Biochemist: This site on riboflavin kinase from Aromatoleum mixes hydrophobic side chains with charged ones and exposed loop backbone. How does a binder cover the greasy parts without leaving polar groups short of partners?

The target sequence is: MRETGTTVKLQGVVCSGLGEGTRFTTIDWVVEEFRTRLGFAPCPGTFNLRMDGARWEALRLRLLATRGIAITPRHGLCAAKCFPVRLAGRLSGALVLPDMDDYPPDKLEVIAPLPVRHTLGLADGDAVQLHVVTGWRGGLPMSPCVGAAPHPLLPDVPA

The starting minibinder, 80 residues long, is: MSEEELEEYVEEFSEVYEEHMEAMQRGEDPEVIDALAEELKRMRRKYRRMGILEPLKALARRKGKSLGDASSPFGPLRDV

Predicted starting complex, target first:
């Protein structure tokens, strides 16, 4: 059953990671898996936000319980799931949530088809608004390109 | 266990971790990539059995290194 999604509006603070997001998003099979599942090839790197507060904690628990868009790993890596997002009302991408117990609860990683920091003029310490789509019907700018493929990404989570 | 001994484990793991990542980046033979993945899993299981996995993670974070923990979109290597 498909869930008609809602969007959740949040704010996060831009931060840097250890650079591993860039390494993973340049591996050919990883890029192809994202392209297949999300409809775009990621610009190398992940955009990292530090998150806090009750609204984030509630959303995080919901996302953990929701299937999202499955990312199938290879070579012994863990699985992940994605949810469509829009950053600063302008740039579409996907939240990537790895299936691991000790993933930091205050961390949010985003992949996008464009370089996020440069596109939005952001640096470490900046606050940024994001919308997270927990469903897919008519989801914020996760629509296909001009000429509009009519189908949102299909989460396989029951409501 | 001494911090020096823990550092030796972090360095050992980091070397194989880098080999695994680079092999994936270069598109090397899948059997080679999978063998490196299995070695990393074996090392993490060993550290868990020895009761040092959490101290090693903490030390690795202080040194800016990964023990296959949460700094990537796919997270740590699965223990199976």
């Amino acid at each position: 059953m498909r869930e008609t999604g809602t969007t959740v509006k949040l704010q996060g603070v831009v931060c840097s990671g250890l650079g591993e997001g860039t390494r993973f998003t340049t591996i050919d099979w990883v890029v192809e898996e994202f392209r297949t599942r999300l409809g775009f090839a990621p610009c190398p790197g992940t955009f990292n936000l530090r998150m806090d507060g009750a609204r984030w904690e509630a959303l995080r628990l919901r996302l953990l319980a929701t299937r999202g868009i499955a990312i199938t790993p290879r070579h012994g890596l863990c699985a992940a799931k994605c949810f469509p997002v829009r950053l600063a009302g302008r740039l579409s991408g996907a939240l990537v949530l790895p299936d691991m117990d000790d993933y930091p609860p205050d961390k949010l990683e985003v992949i996008a088809p464009l370089p996020v920091r440069h596109t939005l003029g952001l640096a470490d310490g900046d606050a940024v608004q994001l919308h997270v789509v927990t469903g897919w019907r008519g989801g914020l700018p996760m629509s296909p390109c001009v000429g509009a493929a009519p189908h949102p990404l299909l989460p396989d989570v029951p409501a | 266990m001494s911090e020096e001994e823990l550092e030796e484990y972090v360095e050992e793991f980091s070397e194989v971790y880098e080999e695994h990542m680079e092999a994936m980046q270069r598109g090397e033979d899948p059997e080679v990539i999978d063998a490196l993945a299995e070695e990393l899993k074996r090392m993490r299981r060993k550290y868990r059995r020895m009761g040092i996995l959490e101290p090693l993670k903490a030390l690795a974070r202080r040194k800016g290194k990964s023990l296959g923990d949460a700094s990537s979109p796919f997270g740590p290597l699965r223990d199976v």

Structural biologist: All structures and binding outcomes here are computed predictions, with no measurement behind them. The binder meets the site mainly through helix 1 and a loop near its C-terminus. Each trial mutates the reference, the best design so far, and a mutation is kept only if predicted binding improves.

Biochemist: What does A70S do?

Structural biologist: A70, in the binder's loop, rests against target M100 and Y103, and its backbone hydrogen-bonds to target K107. Predicted binding is essentially unchanged. Serine only grazes M100 and Y103, so close contact there seems dispensable.

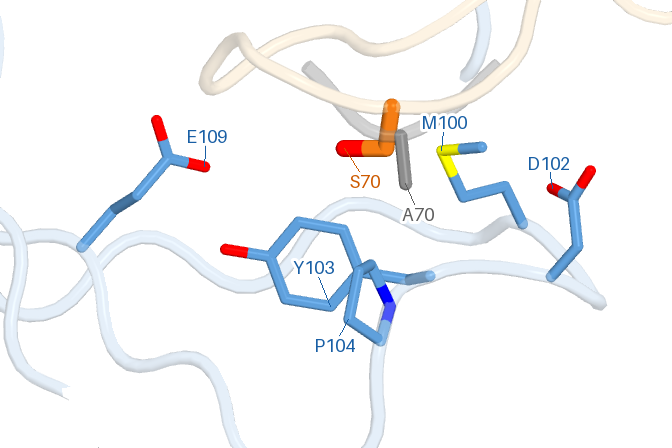
A70S near target M100, D102, Y103, P104 and E109, with the old side chain gray, the new one orange and target residues blue. Dashes in these pictures mark polar contacts in a single prediction; only those that persist from model to model count as bonds in the text.

Biochemist: And M24F, in helix 1?

Structural biologist: The methionine lies against target I27, H75 and L77. The predicted loss is large. The variant cannot be placed on the target with confidence, so I can only suggest that a rigid ring fails to fit where a flexible chain does.

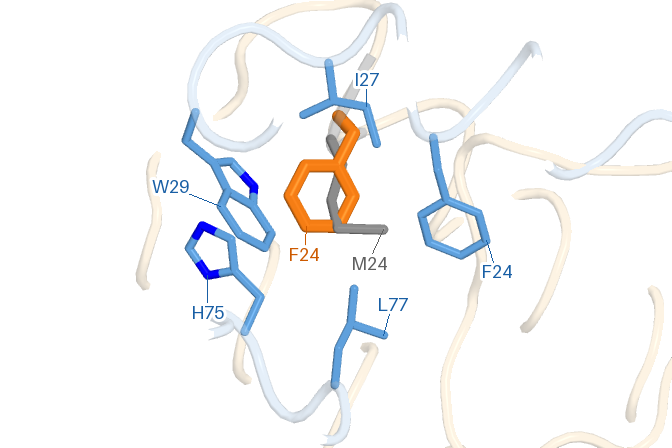
M24F laid onto the earlier design's pose, with target F24, I27, W29, H75 and L77.

Biochemist: What about F74I, in the loop?

Structural biologist: The phenylalanine touches target F24, V30, F34 and I71. The predicted effect is neutral. Isoleucine keeps the last three and adds target W29 and L77, apparently exchanging one set of hydrophobic contacts for a comparable one.

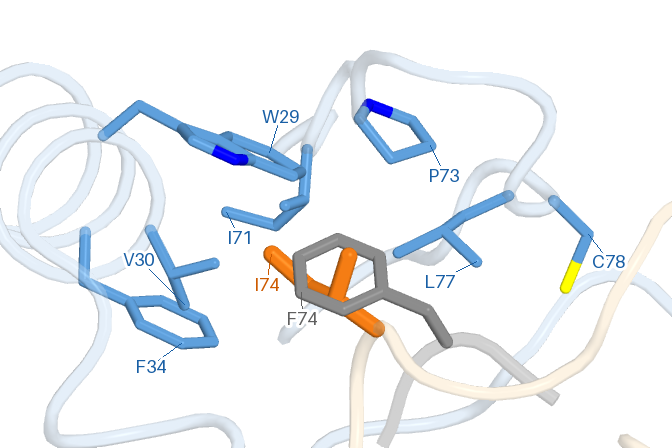
F74I among target W29, V30, F34, I71 and L77.

Biochemist: How does its neighbor respond to P73G?

Structural biologist: The binder's proline contacts target V96. Glycine is predicted to improve binding, and this variant becomes the reference. G73 only brushes the target, but binder F74 now reaches V96 and makes a backbone hydrogen bond to target E109. Target C78 gains contact with binder P76 and loses it with R78, while binder S72 leaves target F24. Removing proline's backbone constraint probably lets the loop settle differently.

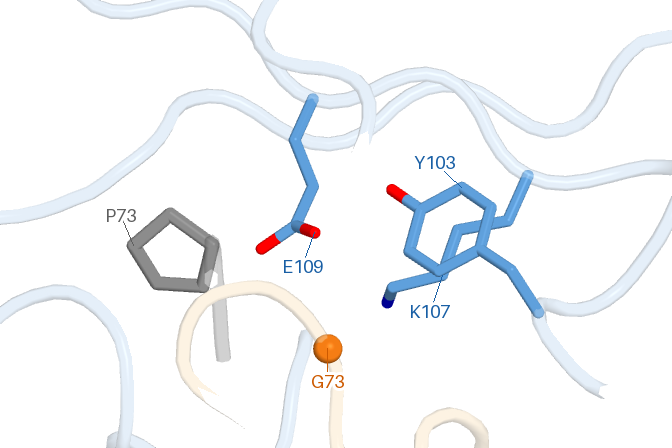
P73G with the old binder laid onto the new pose, near target Y103, K107 and E109.

Biochemist: What happens with A70F?

Structural biologist: In this reference, the alanine sits against target M100, D102 and Y103. Predicted affinity falls. Phenylalanine finds no stable contact, the binder shifts, and the backbone hydrogen bonds from binder F74 to target E109 and binder R78 to target G76 disappear. Since serine is tolerated, the likely problem is bulk.

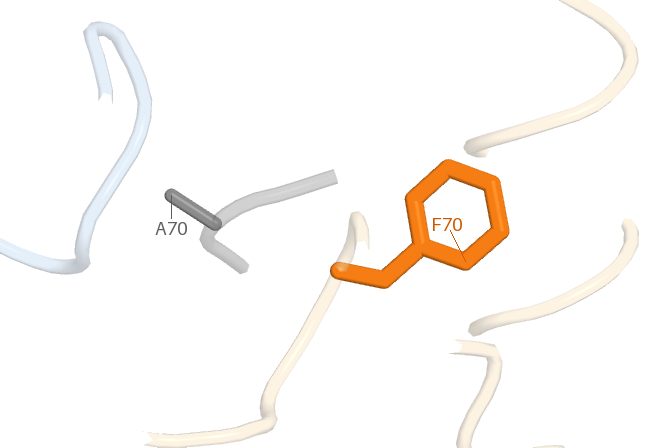
A70F with the old binder laid onto the new pose and no target residue close enough to draw.

Biochemist: And G75M, in the same loop?

Structural biologist: That glycine makes only glancing contact with target F24 and L77. There is a predicted gain, so G75M joins P73G in the reference. Methionine nestles among target F24, W29, V30 and L77, plausibly filling a hydrophobic space that glycine leaves empty. Binder F74 adds target G21 but loses its hydrogen bond to E109, and binder R78 regains target C78.

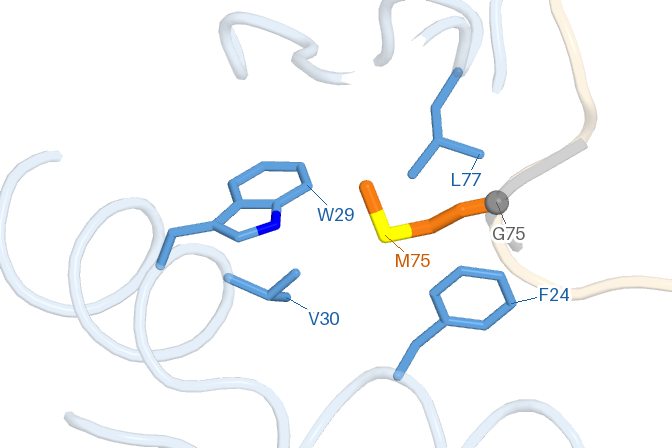
G75M with target F24, W29, V30 and L77.

Biochemist: R78N removes a charge. What follows?

Structural biologist: This loop arginine touches target C78 and forms a backbone-to-backbone hydrogen bond with target G76. Predicted affinity holds steady. Asparagine preserves both interactions and adds a hydrogen bond to the backbone of target L77, suggesting that the backbone pairing matters more than the charge.

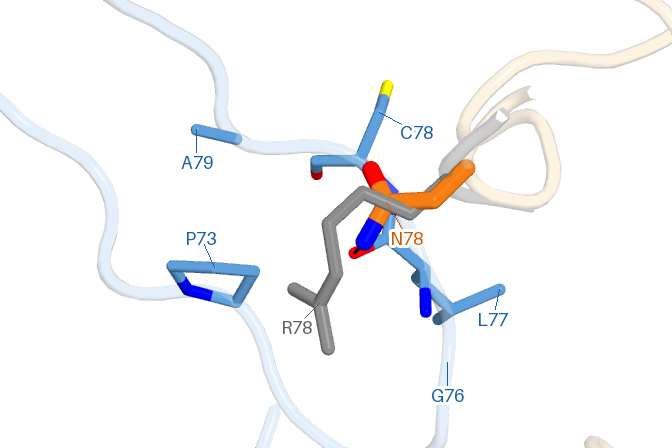
R78N beside target P73, G76, L77, C78 and A79.

Biochemist: How does P76F fare?

Structural biologist: This loop proline lies against target C78, P98 and M100, with a hydrogen bond between its backbone and that of C78. The variant underperforms in silico. Phenylalanine retains all of that and reaches target Y103, but binder M75 loses target V30 and L77, and binder Q25 loses target I27. Accommodating the ring may pull other residues out of place.

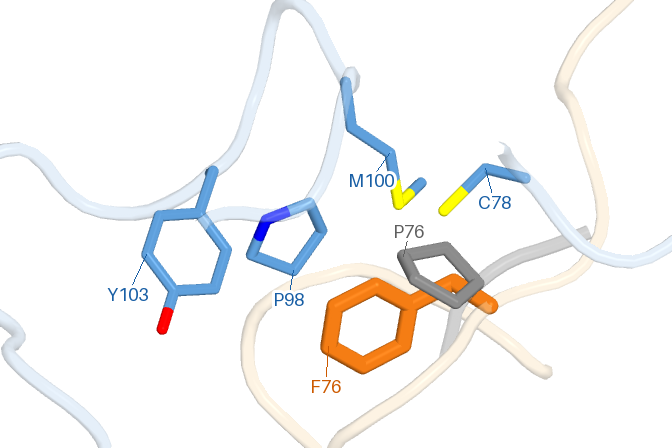
P76F with target C78, P98, M100 and Y103.

Biochemist: F74Y adds a hydroxyl. What is its effect?

Structural biologist: Binder F74 is now surrounded by target G21, F24, T25, F34, T46, V96 and I111. The predicted effect is strongly negative. Tyrosine keeps only G21 and F24, and binder M75 loses target V30. This largely nonpolar pocket probably offers a hydroxyl too little room, or too little compensation for leaving water.

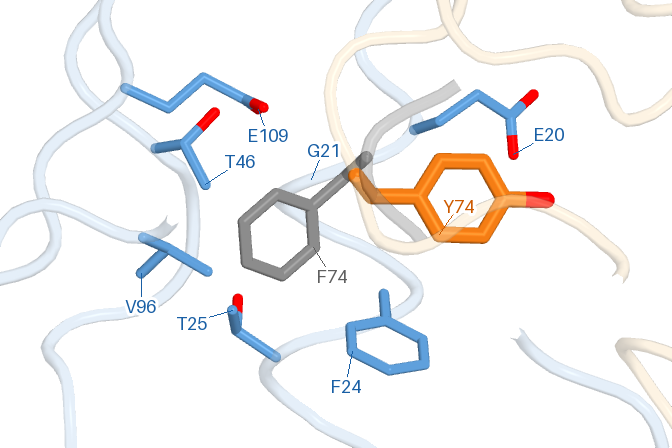
F74Y with target E20, G21, F24, T25, T46, V96 and E109.

Biochemist: Back in helix 1, what about H20Y?

Structural biologist: The histidine hydrogen-bonds to the backbone of target H75. Predicted affinity rises, and H20Y is carried forward with P73G+G75M. Tyrosine maintains that bond and also leans on target L77, so the benefit likely comes from adding hydrophobic contact without giving up the polar one.

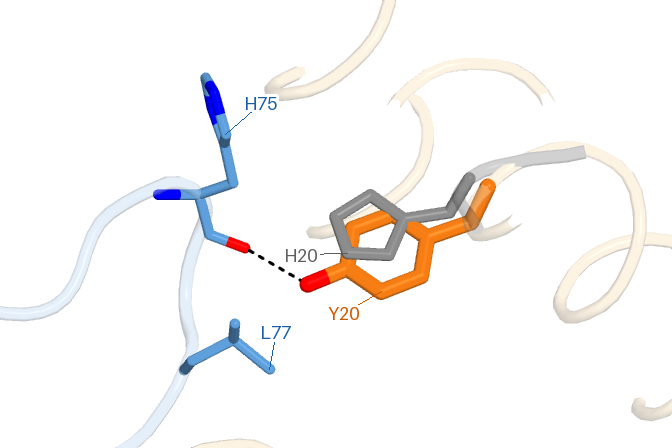
H20Y beside target H75 and L77.

Biochemist: And Q25M, further along that helix?

Structural biologist: The glutamine rests on target I27. The variant is about level with the reference in silico. Methionine touches both I27 and target R23, while binder Y17 loses its packing against target E20. The changes may offset each other.

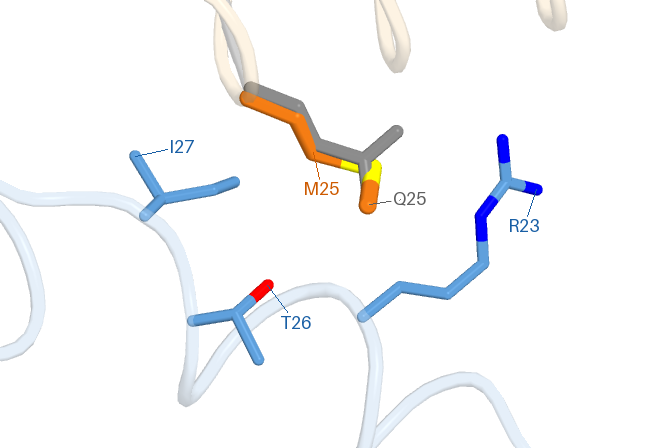
Q25M near target R23, T26 and I27.

Biochemist: What does F74Y do now that the binder carries Y20?

Structural biologist: F74 occupies the same pocket, also touching target E109. The mutation is again predicted to impair binding, though less severely. This time tyrosine keeps every neighbor except E109, and binder Q25 gains a hydrogen bond to target R23. The contacts hardly explain the loss, although the cost of burying a hydroxyl would fit both trials.

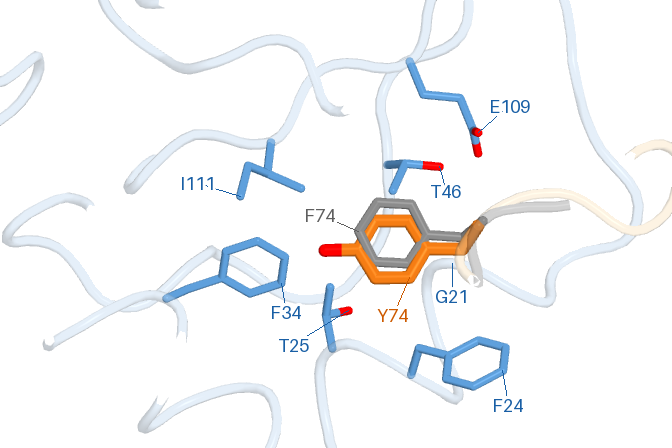
F74Y with target G21, F24, T25, F34, T46, E109 and I111.

Biochemist: And F74L?

Structural biologist: The ring starts in that same pocket, between the target's helical and strand residues. No clear change is predicted. Leucine reaches just target F24, T46, V96 and E109. Taken with isoleucine and tyrosine, this suggests that being nonpolar matters more here than being aromatic.

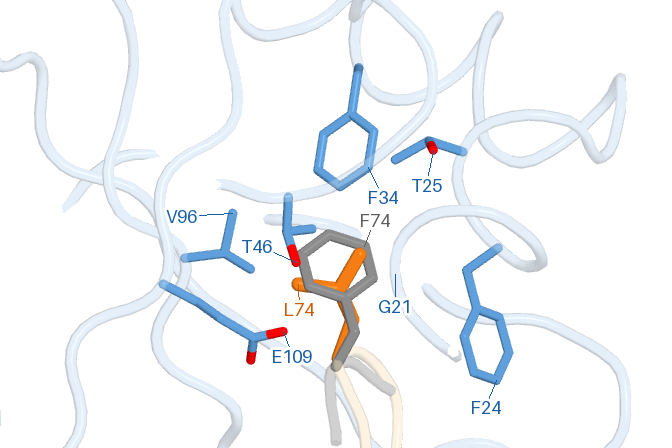
F74L with target G21, F24, T25, F34, T46, V96 and E109.

Biochemist: What comes of Q25Y?

Structural biologist: The reference still has glutamine against target I27. Predicted binding stays about the same. Tyrosine contacts target T26 instead, so no particular partner seems essential for this position.

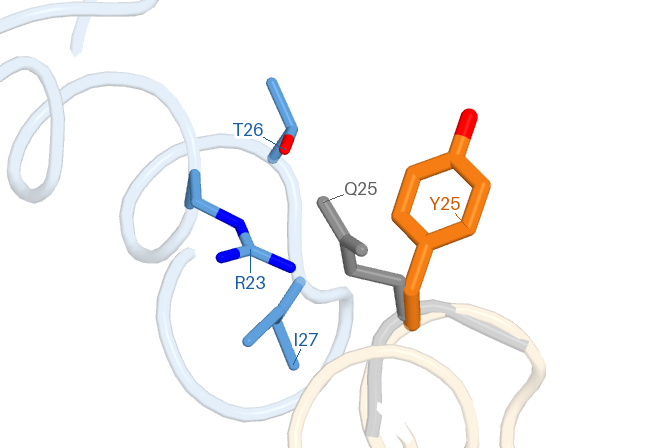
Q25Y near target R23, T26 and I27.

Biochemist: E22D shortens an acidic side chain in helix 1. What is the result?

Structural biologist: The glutamate only skims target R23. There is neither a predicted gain nor a loss. Aspartate forms a salt bridge with R23, which may add little because water competes for the charges and binder E18 already pairs with that arginine in the reference.

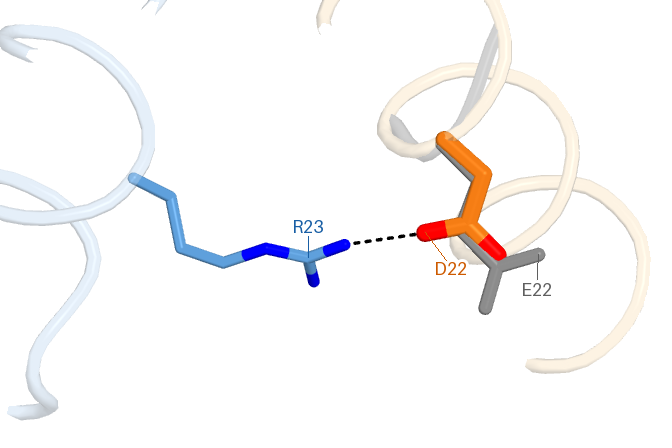
E22D beside target R23.

Biochemist: And E22M?

Structural biologist: Starting from the same faint contact with target R23, the predicted effect is again neutral. Methionine scarcely meets the arginine, while binder Q25 gains a hydrogen bond to it. Position 22 appears peripheral.

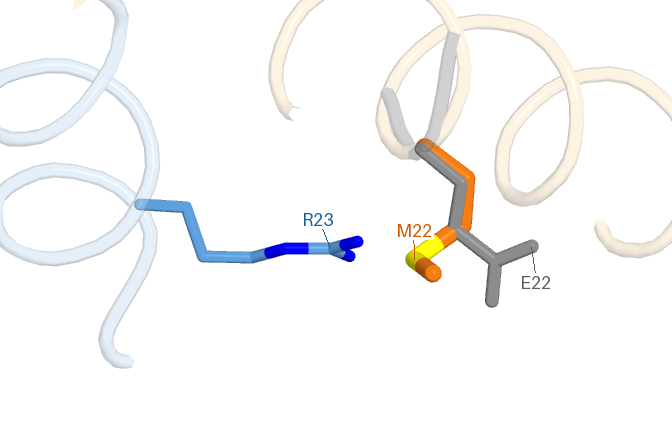
E22M beside target R23.

Biochemist: What about S71Y, in the loop?

Structural biologist: The serine lightly brushes target P104 and K107. Predicted affinity hardly moves. Tyrosine lies against P104, and the backbones of binder residues 70 and 71 hydrogen-bond to K107, but binder R78 loses a hydrogen bond to the backbone of target L77. Gains at one end of the loop may be paid for at the other.

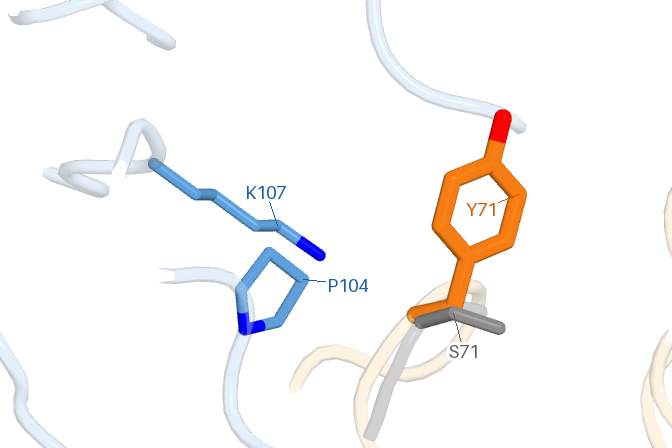
S71Y near target P104 and K107.

Biochemist: Which design ranks highest overall?

Structural biologist: The one carrying H20Y+P73G+G75M, which far outperforms the start in silico and has a confidently predicted interface.

Its sequence is: MSEEELEEYVEEFSEVYEEYMEAMQRGEDPEVIDALAEELKRMRRKYRRMGILEPLKALARRKGKSLGDASSGFMPLRDV

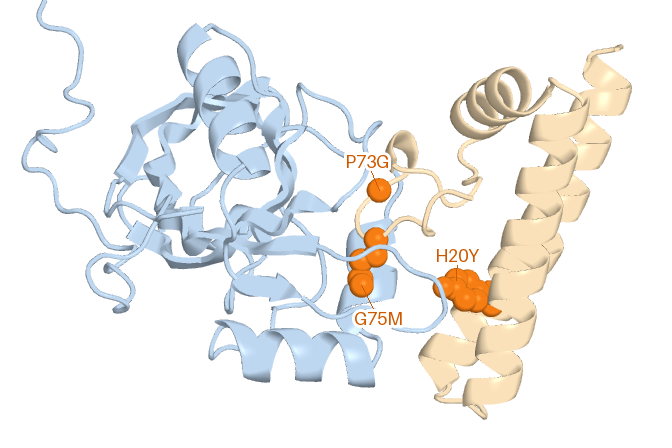
The whole final complex, with the target pale blue, the binder pale orange and the H20Y+P73G+G75M positions as orange spheres.

Biochemist: So what does this target want from a binder?

Structural biologist: The predictions favor a loop that brings nonpolar side chains into the site. Binder position 74 takes phenylalanine in the pocket around target F24, F34 and V96, with leucine or isoleucine comparable where tried. Methionine at 75 covers target W29, V30 and L77, and glycine is preferred to proline at 73. The backbones of binder P76 and R78 pair with target C78 and G76.

In helix 1, they favor tyrosine at 20, which combines a hydrogen bond with packing, and flexible methionine at 24. Binder Y17, E18 and M21 contact target E20, R23 and F24, but no trial varies them. Binder positions 22, 25, 71 and 78 accept the replacements tried without predicted benefit, even when new contacts appear. The changes to avoid, according to the predictions, are phenylalanine at binder positions 24, 70 or 76, and a hydroxyl on the ring at 74.